# Antibody Fv design against a DUF2442 domain-containing protein from Phaeodactylibacter sp.

Target sequence: MGIPLFLKIASIESIEGYTVRLKFNNGEVRAVDFQQFFSRERKYERTLLEDFEKFSQMEVVNGTLTWLCLGITIKDDQGREGFYAFNIDPRKLYDFGAPGEEVG

Starting Fv, numbered sequentially along each chain: VH: QVQLVQSGAEVKKPGASVKVSCKASGYTFTSLAISWVRQAPGQGLEWMGVILPNGETRYAQKLQGRVTMTTDTSTSTAYMELRSLRSDDTAVYYCARRLGSKSDVWGQGTTVTVSS VL: DIQMTQSPSSLSASVGDRVTITCRASEDIKLTLSWYQQKPGKAPKLLIYAASFLHTGVPSRFSGSGSGTDFTLTISSLQPEDFATYYCQQTYSGYTFGQGTKLEIK

Modelled complex:
């Protein structure tokens, strides 16, 4: 079996400064240095690089890495508003990350 | 199994200090924040502060200057020290681990009684 | 300082009732809202995180909704074990709790 699965984050294994170890649903762990992954040209990513408390409030929601304190409000066809939190595609994190050891 | 085990009950005089411990087991201690929450008799929950994975702290404004939160990673133990105790500091003190919006594991609580 | 105001402060209900508890934040907290259940003499127990996601092991009769400033916890069919005090908590800034809602058996 190759990597045909829909890639999802299963858990956050550690937060060590801006380096985060993520376990994916394929069993692999990847270490992501967010100081290199994020761009200060992007508003939310800059906010997180400048505020560790907000950065550390990451959590896994529907298999994505999500920050509930950041995002956009979008109206539907009937004018109802929905808030969509800032999240990151698991594939981007996986591809950027370095192979890591399982923690724990 | 993930567990937070707190130190035992304390009785203190006004003006004293108390230091409550919270020992973690069953997970990587340095990966999650620890919040401290207290509850006076018959009252609601009051957030006291948090210590983040990187060691930074944030305290409730009314407790700023009287509280110190620390960790000892070698023993997987968090500490909360409250100084200059008053009778209205009588409460049950809880520690809880936090990731994002959720505090999913709580200590059993430590009763601190401050009486003159 | 973000204030969290719960409504009602207490209510009486019967087994099988649909119960709704609301929580209002004094400023926009996005989705940084959780709900806790507490029984006398026990530590709080997480029910809902991220405003609407059920914590593992929580019965599906519990649900949460809302974003921004107005949030709701609903119990669709009240069970005997649901009589407790319920708290909302924001984790946007300063991590304050609502004052609590005591749910009693009628």
């Amino acid at each position: 079996m190759g990597i045909p699965l829909f890639l999802k984050i299963a858990s956050i294994e550690s937060i060590e400064g801006y380096t985060v170890r993520l376990k994916f649903n394929n069993g692999e762990v990847r270490a992501v240095d967010f100081q290199q992954f994020f761009s200060r040209e992007r508003k939310y990513e800059r906010t997180l690089l400048e505020d560790f408390e907000k950065f550390s409030q990451m959590e896994v929601v529907n298999g994505t890495l999500t920050w509930l304190c950041l995002g956009i409000t979008i109206k539907d066809d009937q004018g109802r508003e929905g808030f969509y939190a800032f999240n990151i595609d698991p594939r981007k994190l996986y591809d950027f990350g370095a192979p890591g050891e399982e923690v724990g | 199994q993930v567990q937070l085990v707190q130190s035992g009950a304390e009785v203190k005089k006004p003006g004293a200090s108390v230091k409550v411990s919270c020992k973690a087991s069953g997970y990587t201690f340095t990966s999650l924040a620890i919040s401290w929450v207290r509850q006076a008799p018959g009252q609601g929950l009051e957030w006291m502060g948090v210590i983040l994975p990187n060691g930074e702290t944030r305290y409730a404004q009314k407790l700023q200057g009287r509280v110190t939160m620390t960790t000892d990673t070698s023993t997987s133990t968090a500490y909360m020290e409250l100084r200059s105790l008053r009778s209205d500091d009588t409460a049950v003190y809880y520690c809880a681990r936090r990731l994002g919006s959720k505090s999913d594991v709580w200590g059993q609580g430590t009763t601190v009684t401050v009486s003159s | 300082d973000i204030q969290m105001t719960q409504s009602p402060s207490s209510l009486s209900a019967s087994v099988g009732d649909r119960v709704t508890i609301t929580c209002r934040a004094s400023e926009d907290i996005k989705l940084t809202l959780s709900w806790y259940q507490q029984k006398p003499g026990k530590a709080p127990k997480l029910l809902i995180y991220a405003a609407s996601f059920l914590h593992t092991g929580v019965p599906s009769r519990f649900s949460g909704s809302g974003s921004g400033t107005d949030f709701t916890l609903t119990i669709s069919s009240l069970q005997p074990e649901d009589f407790a005090t319920y708290y909302c908590q924001q984790t946007y800034s300063g991590y304050t709790f609502g004052q609590g809602t005591k749910l009693e058996i009628k």

All structures and binding outcomes here are computed predictions, and none was checked by experiment.

## Step 1: VH S31N / VH N54D / VL T32E

In the starting design, the first baseline, VH S31 rested against target S14, VH N54 against target F52, and VL T32 against target L68 and C69. On this prediction, the three replacements would make binding far weaker.

No reliable binding pose emerged, and the baseline was kept. Two replacements put carboxylates beside nonpolar target side chains, where the cost of shedding water may have gone unrepaid.

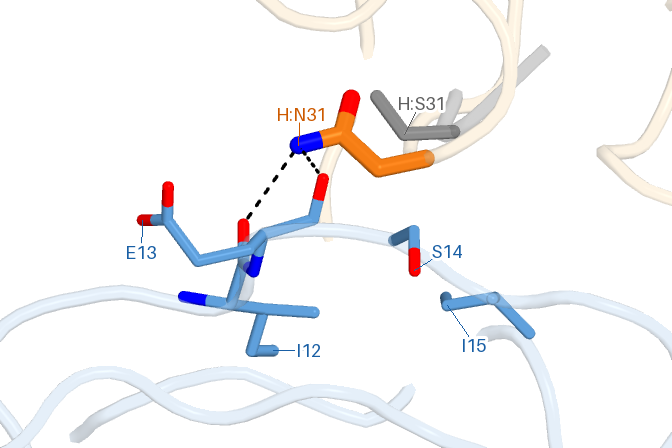
VH S31N near target S14 and I15, with the old side chain in gray, the new one in orange and target residues in blue. These views use one predicted model apiece and draw its polar contacts as dashes; the text counts only contacts that most of the models share.

## Step 2: VH N54T / VH S101N / VL Y92H

VH N54 touched target F52, VH S101 hydrogen-bonded to target E59 through both backbone and side chain, and VL Y92 lay against target C69. When these replacements were introduced, the model showed much looser binding.

The Fv could not be placed with confidence, which left the cause unclear. Three separate contact points had changed at once, and the baseline stood.

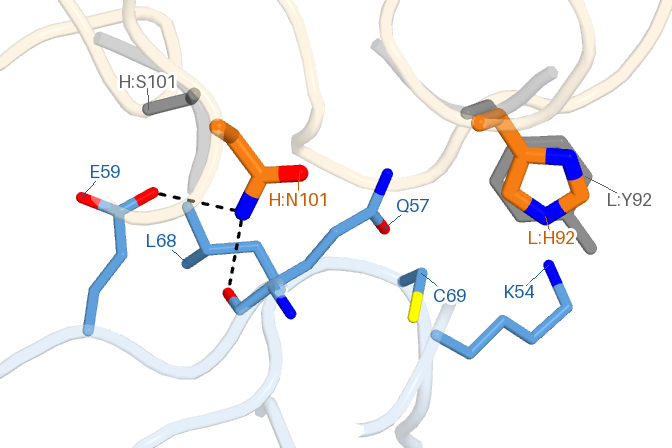
VH S101N / VL Y92H with target K54, Q57, E59, L68 and C69.

## Step 3: VH N54A / VL L31Y / VL T91L

VH N54 sat beside target F52. VL L31 nestled against target L68 and F83 and shared a backbone hydrogen bond with L68, while the backbone of VL T91 bonded to target Q57. Predicted binding under these replacements was severely impaired.

There was no dependable pose, and the set was dropped. Tyrosine and leucine were both larger than the residues they replaced, so crowding was one possible cause.

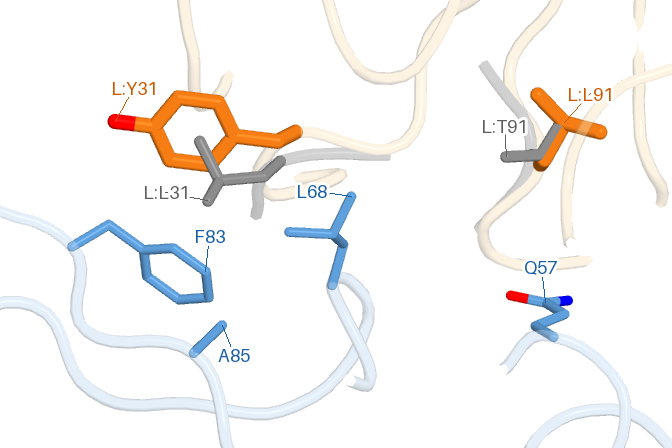
VL L31Y / VL T91L with target Q57, L68 and F83.

## Step 4: VL L31I / VL F53Y

VL L31 met target L68 and F83, and VL F53 covered target V61. On this prediction, the pair would leave binding about the same.

Both new side chains kept those contacts, probably because their size and character changed little. VL I31 lacked the backbone bond to L68, and VH L52 lost touch with target F52, while VH K102 gained a hydrogen bond to the backbone of target V60. The baseline did not change.

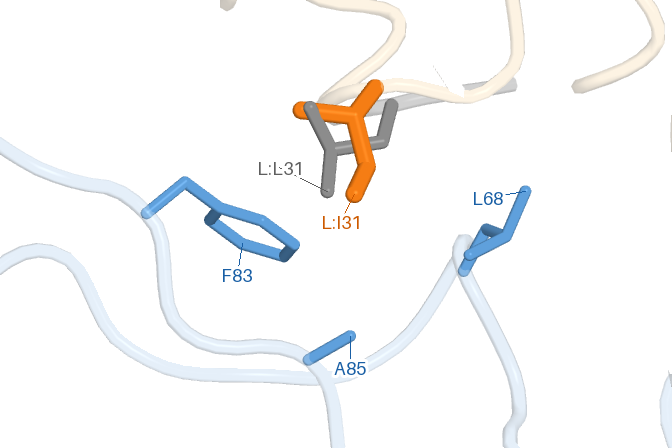
VL L31I with target L68, F83 and A85.

## Step 5: VH L52N / VH N54M

In CDR-H2, VH L52 leaned on target F52 and E53, and VH N54 on F52. With both replaced, the model showed looser binding.

VH N52 kept only the F52 contact, and VH M54 reached target G17 as well as F52. The salt bridge to target E53 passed from VH R58 to VH R98, and VH T28 and S31 gained hydrogen bonds to the target backbone. These gains may not have made up for the disturbed grip of CDR-H2 on E53. Neither replacement was kept.

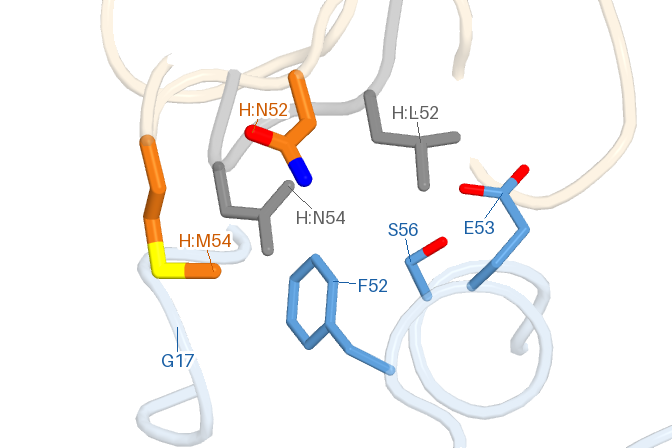
VH L52N / VH N54M with target G17, F52 and E53.

## Step 6: VH S101A / VL Y92N

VH S101 hydrogen-bonded to target E59, and the ring of VL Y92 lay on target C69. Binding under this pair was predicted to be impaired.

VH A101 kept the backbone bond to E59 and touched target Q57, and VH K102 formed a salt bridge with E59. VL N92 only grazed target K54 and C69. Losing the broad aromatic surface over C69 was a plausible cause, although the serine hydroxyl went at the same time. The baseline was retained.

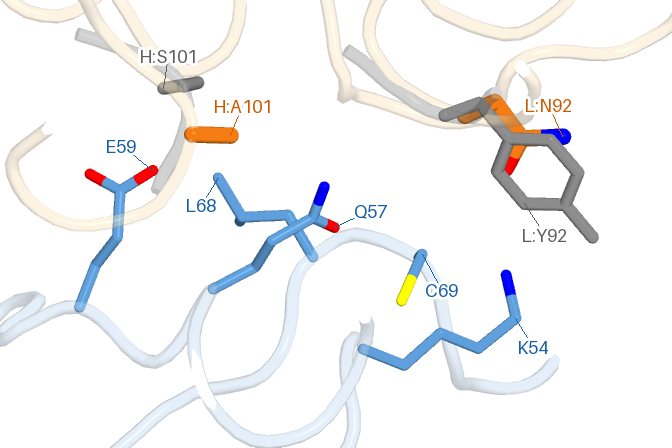
VH S101A / VL Y92N with target K54, Q57, E59 and C69.

## Step 7: VL F53Y / VL T91S

VL F53 lay over target V61, and the backbone of VL T91 bonded to target Q57. On this prediction, the two replacements would make binding stronger.

VL Y53 and S91 made the same contacts as before, so the contacts did not explain the gain. F53Y had also appeared in the neutral step 4, which hinted at a role for the smaller serine, but its partner there was different. Both replacements entered the baseline.

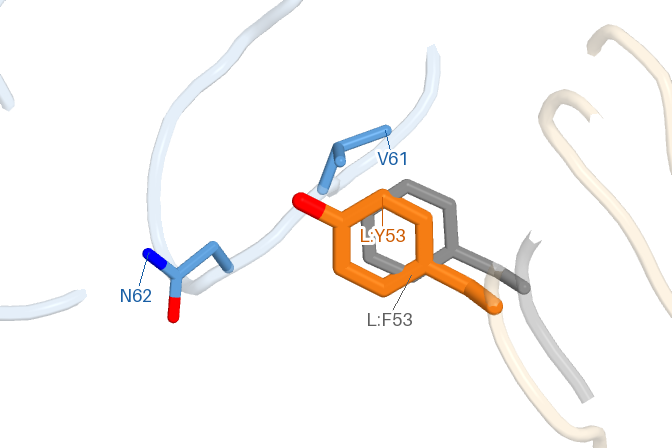
VL F53Y with target V61 and N62.

## Step 8: VH L99E / VH G100K / VL L31T

VH L99 touched target I12, VH G100 skimmed target Q57, M58 and E59, and VL L31 sat against target L68 and F83. Once the replacements were introduced, modelled binding was far looser.

No convincing complex formed, and the baseline stayed. Two leucines facing hydrophobic residues had become charged or polar, and a long lysine had taken the place of a glycine close to the target. Any of these could have contributed.

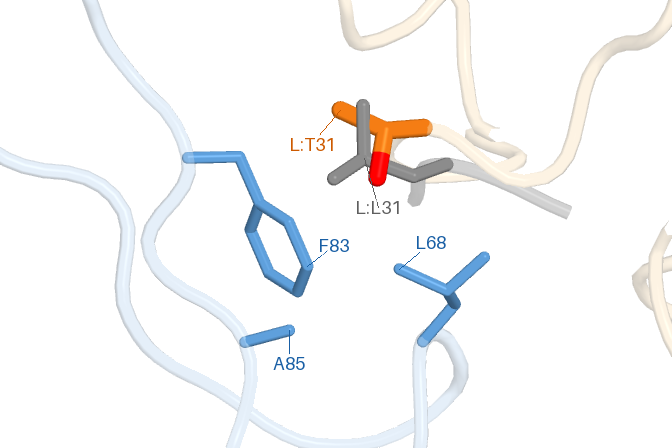
VL L31T with target L68, F83 and A85.

## Step 9: VH R98W / VH S101N

VH R98 had no consistent contact with the target, whereas VH S101 hydrogen-bonded to target E59. Predicted binding under this pair was greatly impaired.

The model did not settle on a pose, and the pair was set aside. CDR-H3, with its other residues unchanged, may have been unable to accommodate the two new side chains.

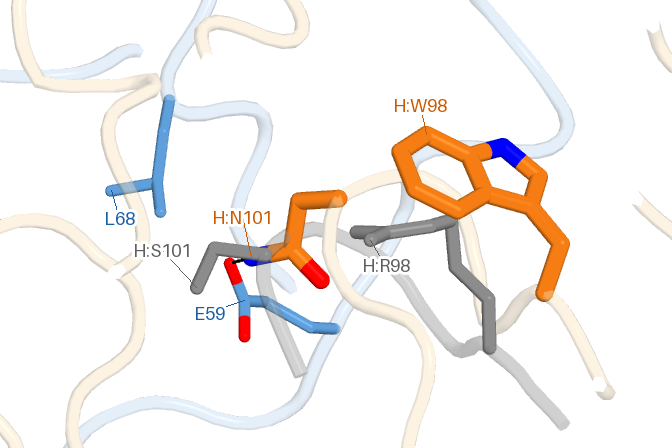
VH R98W / VH S101N with target E59 and L68.

## Step 10: VH G100R / VH S101N / VL A50H

VH G100 lay lightly along target Q57 to E59, VH S101 bonded to E59, and VL A50 touched target L68. On this prediction, the three replacements would make binding much weaker.

The pose shifted. VH R100 formed a salt bridge with E59 and a hydrogen bond to the backbone of target M58, and VL H50 also bonded to E59, but VH N101 did not. VH S31, R58 and L99 lost their packing against target S14, E53 and I12, respectively. The larger side chains probably levered the Fv out of position, at a cost that the new bonds did not cover. The baseline was kept.

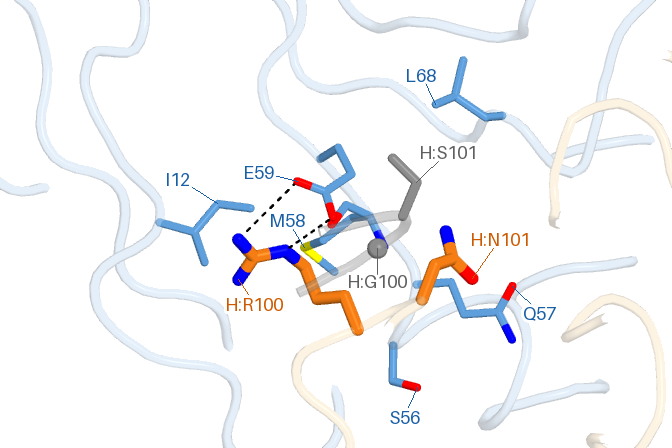
VH G100R / VH S101N with target I12, Q57, M58 and E59.

## Step 11: VH R98W / VH L99P / VH S101N

VH R98 made no lasting target contact, VH L99 touched target I12, and VH S101 bonded to target E59. With these replacements introduced, the model showed tighter binding.

VH N101 kept the backbone bond to E59 and lay against both E59 and target L68, so the serine hydroxyl was evidently dispensable here. VH W98 and P99 only brushed target Q57 and E59, respectively. VH K102 gained a salt bridge to E59, VH T28 reached target V103, and VL Y53 hydrogen-bonded to target N62.

This design differed from that of step 9 only by L99P, so proline made the difference in this background. Since it had so little contact, it probably acted by restricting the backbone of CDR-H3 to a suitable shape. All three replacements joined the baseline.

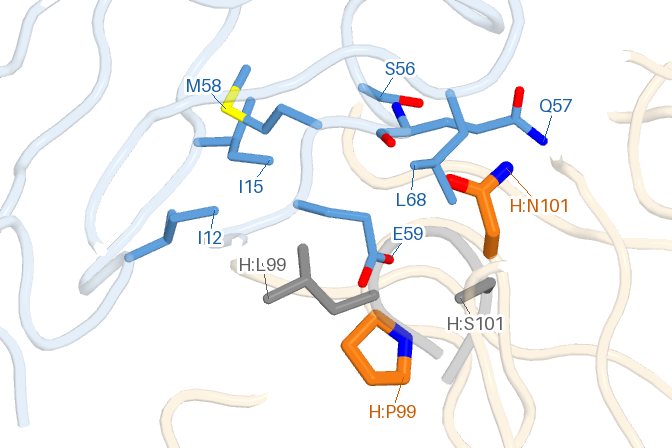
VH L99P / VH S101N with target I12, Q57, E59 and L68.

## Step 12: VH T30F / VH G100T

VH T30 just reached target I15, and VH G100 skirted target S56 through E59. Binding under this pair was predicted to be impaired.

VH F30 made no more of I15 than threonine had, and VH T100 grazed only E59. VH S31 gained a backbone bond to I15, but VH N101 lost its backbone bond to E59 and its contact with target L68, and VH R58 packed less against target E53. As in steps 8 and 10, a side chain at VH position 100 may have distorted a loop that needed glycine. The pair was discarded.

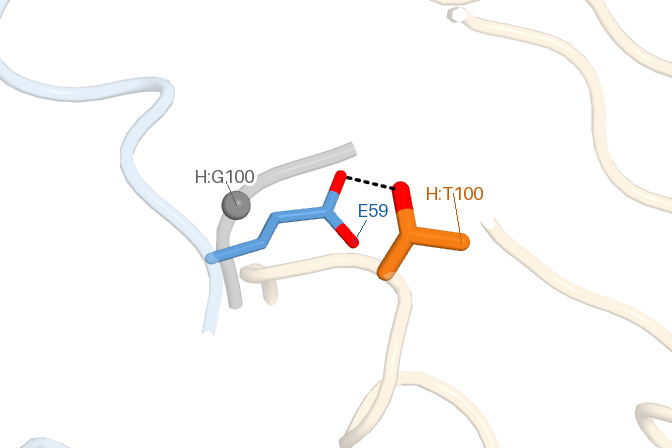
VH G100T near target E59, with the old binder laid onto the new pose.

## Step 13: VH A33S / VH S103N

Neither VH A33 nor VH S103 was in regular contact with the target. On this prediction, replacing them would make essentially no difference to binding.

The new residues also stayed clear of the target, which probably explained why these modest changes were tolerated. The baseline remained as it was.

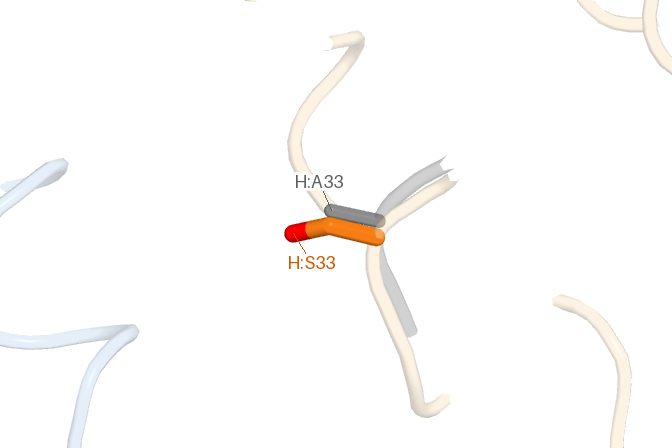
VH A33S, with no target residue close enough to be drawn.

## Step 14: VH R58K / VL Y53I / VL S91T

VH R58 formed a salt bridge with target E53, VL Y53 covered target V61 and bonded to target N62, and the backbone of VL S91 bonded to target Q57. When the three were replaced, modelled binding held about steady.

VH K58 kept the salt bridge and VL I53 kept the V61 contact, suggesting that positive charge and nonpolar surface were what counted at these sites. The N62 bond disappeared and VL T91 only brushed Q57, with no clear net cost. The baseline was unchanged.

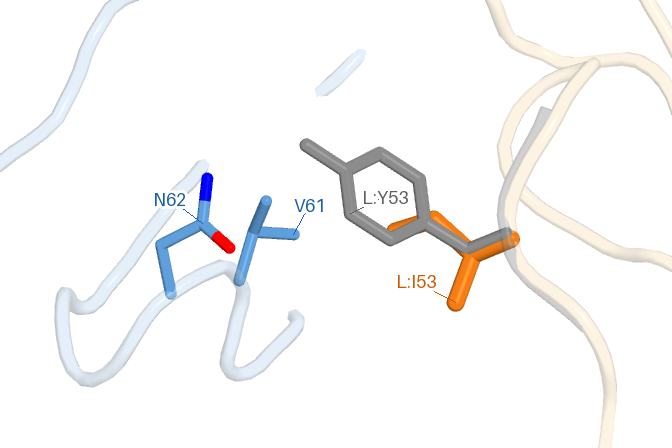
VL Y53I with target V61 and N62.

## Step 15: VH S31Y / VL A50P

VH S31 lay against target S14, and VL A50 against target L68. Predicted binding under this pair was heavily impaired.

No trustworthy pose was found, and both replacements were dropped. Tyrosine may have been too large beside the target strand, or proline may have strained the CDR-L2 turn.

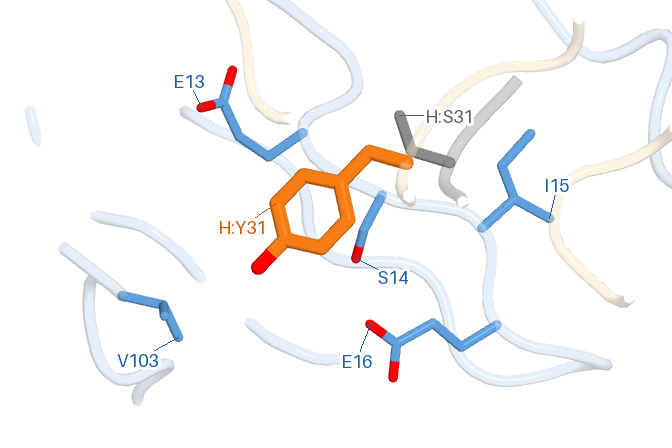
VH S31Y with target S14, I15 and E16.

## Step 16: VH L52I / VL A50G

VH L52 touched target F52 and E53, and VL A50 touched target L68. On this prediction, the two replacements would make binding stronger.

Both made less direct contact: VH I52 kept only E53, and VL G50 only skimmed L68. VH R58 lost its packing against E53 but kept the salt bridge, and VL Y53 lost its bond to target N62. New hydrogen bonds joined VH S31 to the backbone of target I15, and the backbone of VL Y92 to target K54. The pair may have let the Fv seat more comfortably, though neither replacement was tested alone. Both were carried forward.

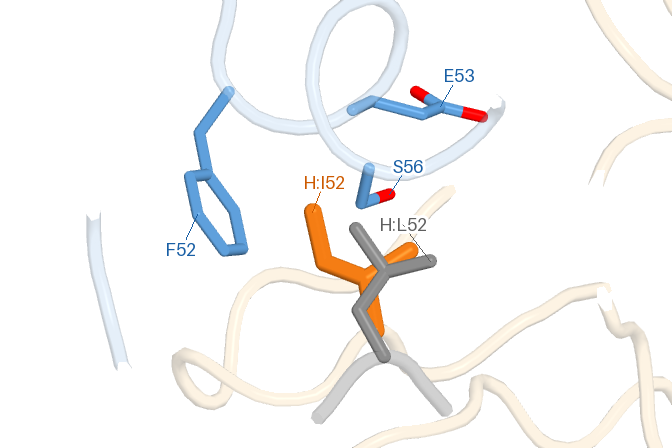
VH L52I with target F52, E53 and S56.

## The final design

The best design was that of step 16, carrying VH L52I / R98W / L99P / S101N and VL A50G / F53Y / T91S. Its interface was modelled with confidence, and its predicted binding was far better than that of the start.

Final Fv: VH: QVQLVQSGAEVKKPGASVKVSCKASGYTFTSLAISWVRQAPGQGLEWMGVIIPNGETRYAQKLQGRVTMTTDTSTSTAYMELRSLRSDDTAVYYCARWPGNKSDVWGQGTTVTVSS VL: DIQMTQSPSSLSASVGDRVTITCRASEDIKLTLSWYQQKPGKAPKLLIYGASYLHTGVPSRFSGSGSGTDFTLTISSLQPEDFATYYCQQSYSGYTFGQGTKLEIK

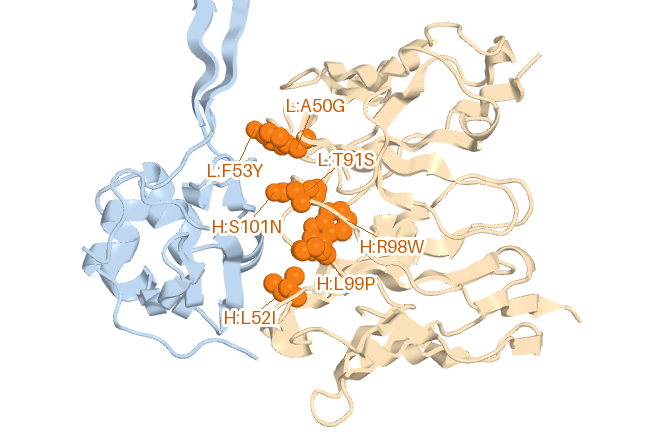
The whole final complex, with the target in pale blue, the binder in pale orange and side chains that differ from the start as orange spheres.

## What the predictions favored

On the target's nonpolar patch of L68, C69 and F83, the predictions favored an aliphatic residue at VL 31, flanked by VL K30 and T32, with tyrosine at VL 92. Target V61 accepted an aromatic or aliphatic partner at VL 53.

The acidic target residues paired with positive charges: arginine or lysine at VH 58 for E53, and VH K102 for E59. Hydrogen bonds ran from VL Y95 to target E53 and Q57, and from the backbones of VL S91 and VH N101 to Q57 and E59, respectively. VH I52, P53 and N54 covered the target helix at F52 and E53, while the small VH S31 fitted beside target S14 and I15.

In CDR-H3, the predictions favored glycine at VH 100, and accepted W98 with N101 only alongside P99. They argued against larger residues at VH 31, VH 100 and VL 50, against replacing VH N54 or VL Y92, and against acidic groups facing nonpolar target surface. These cautions came from combined replacements, so each remained tentative for any single position.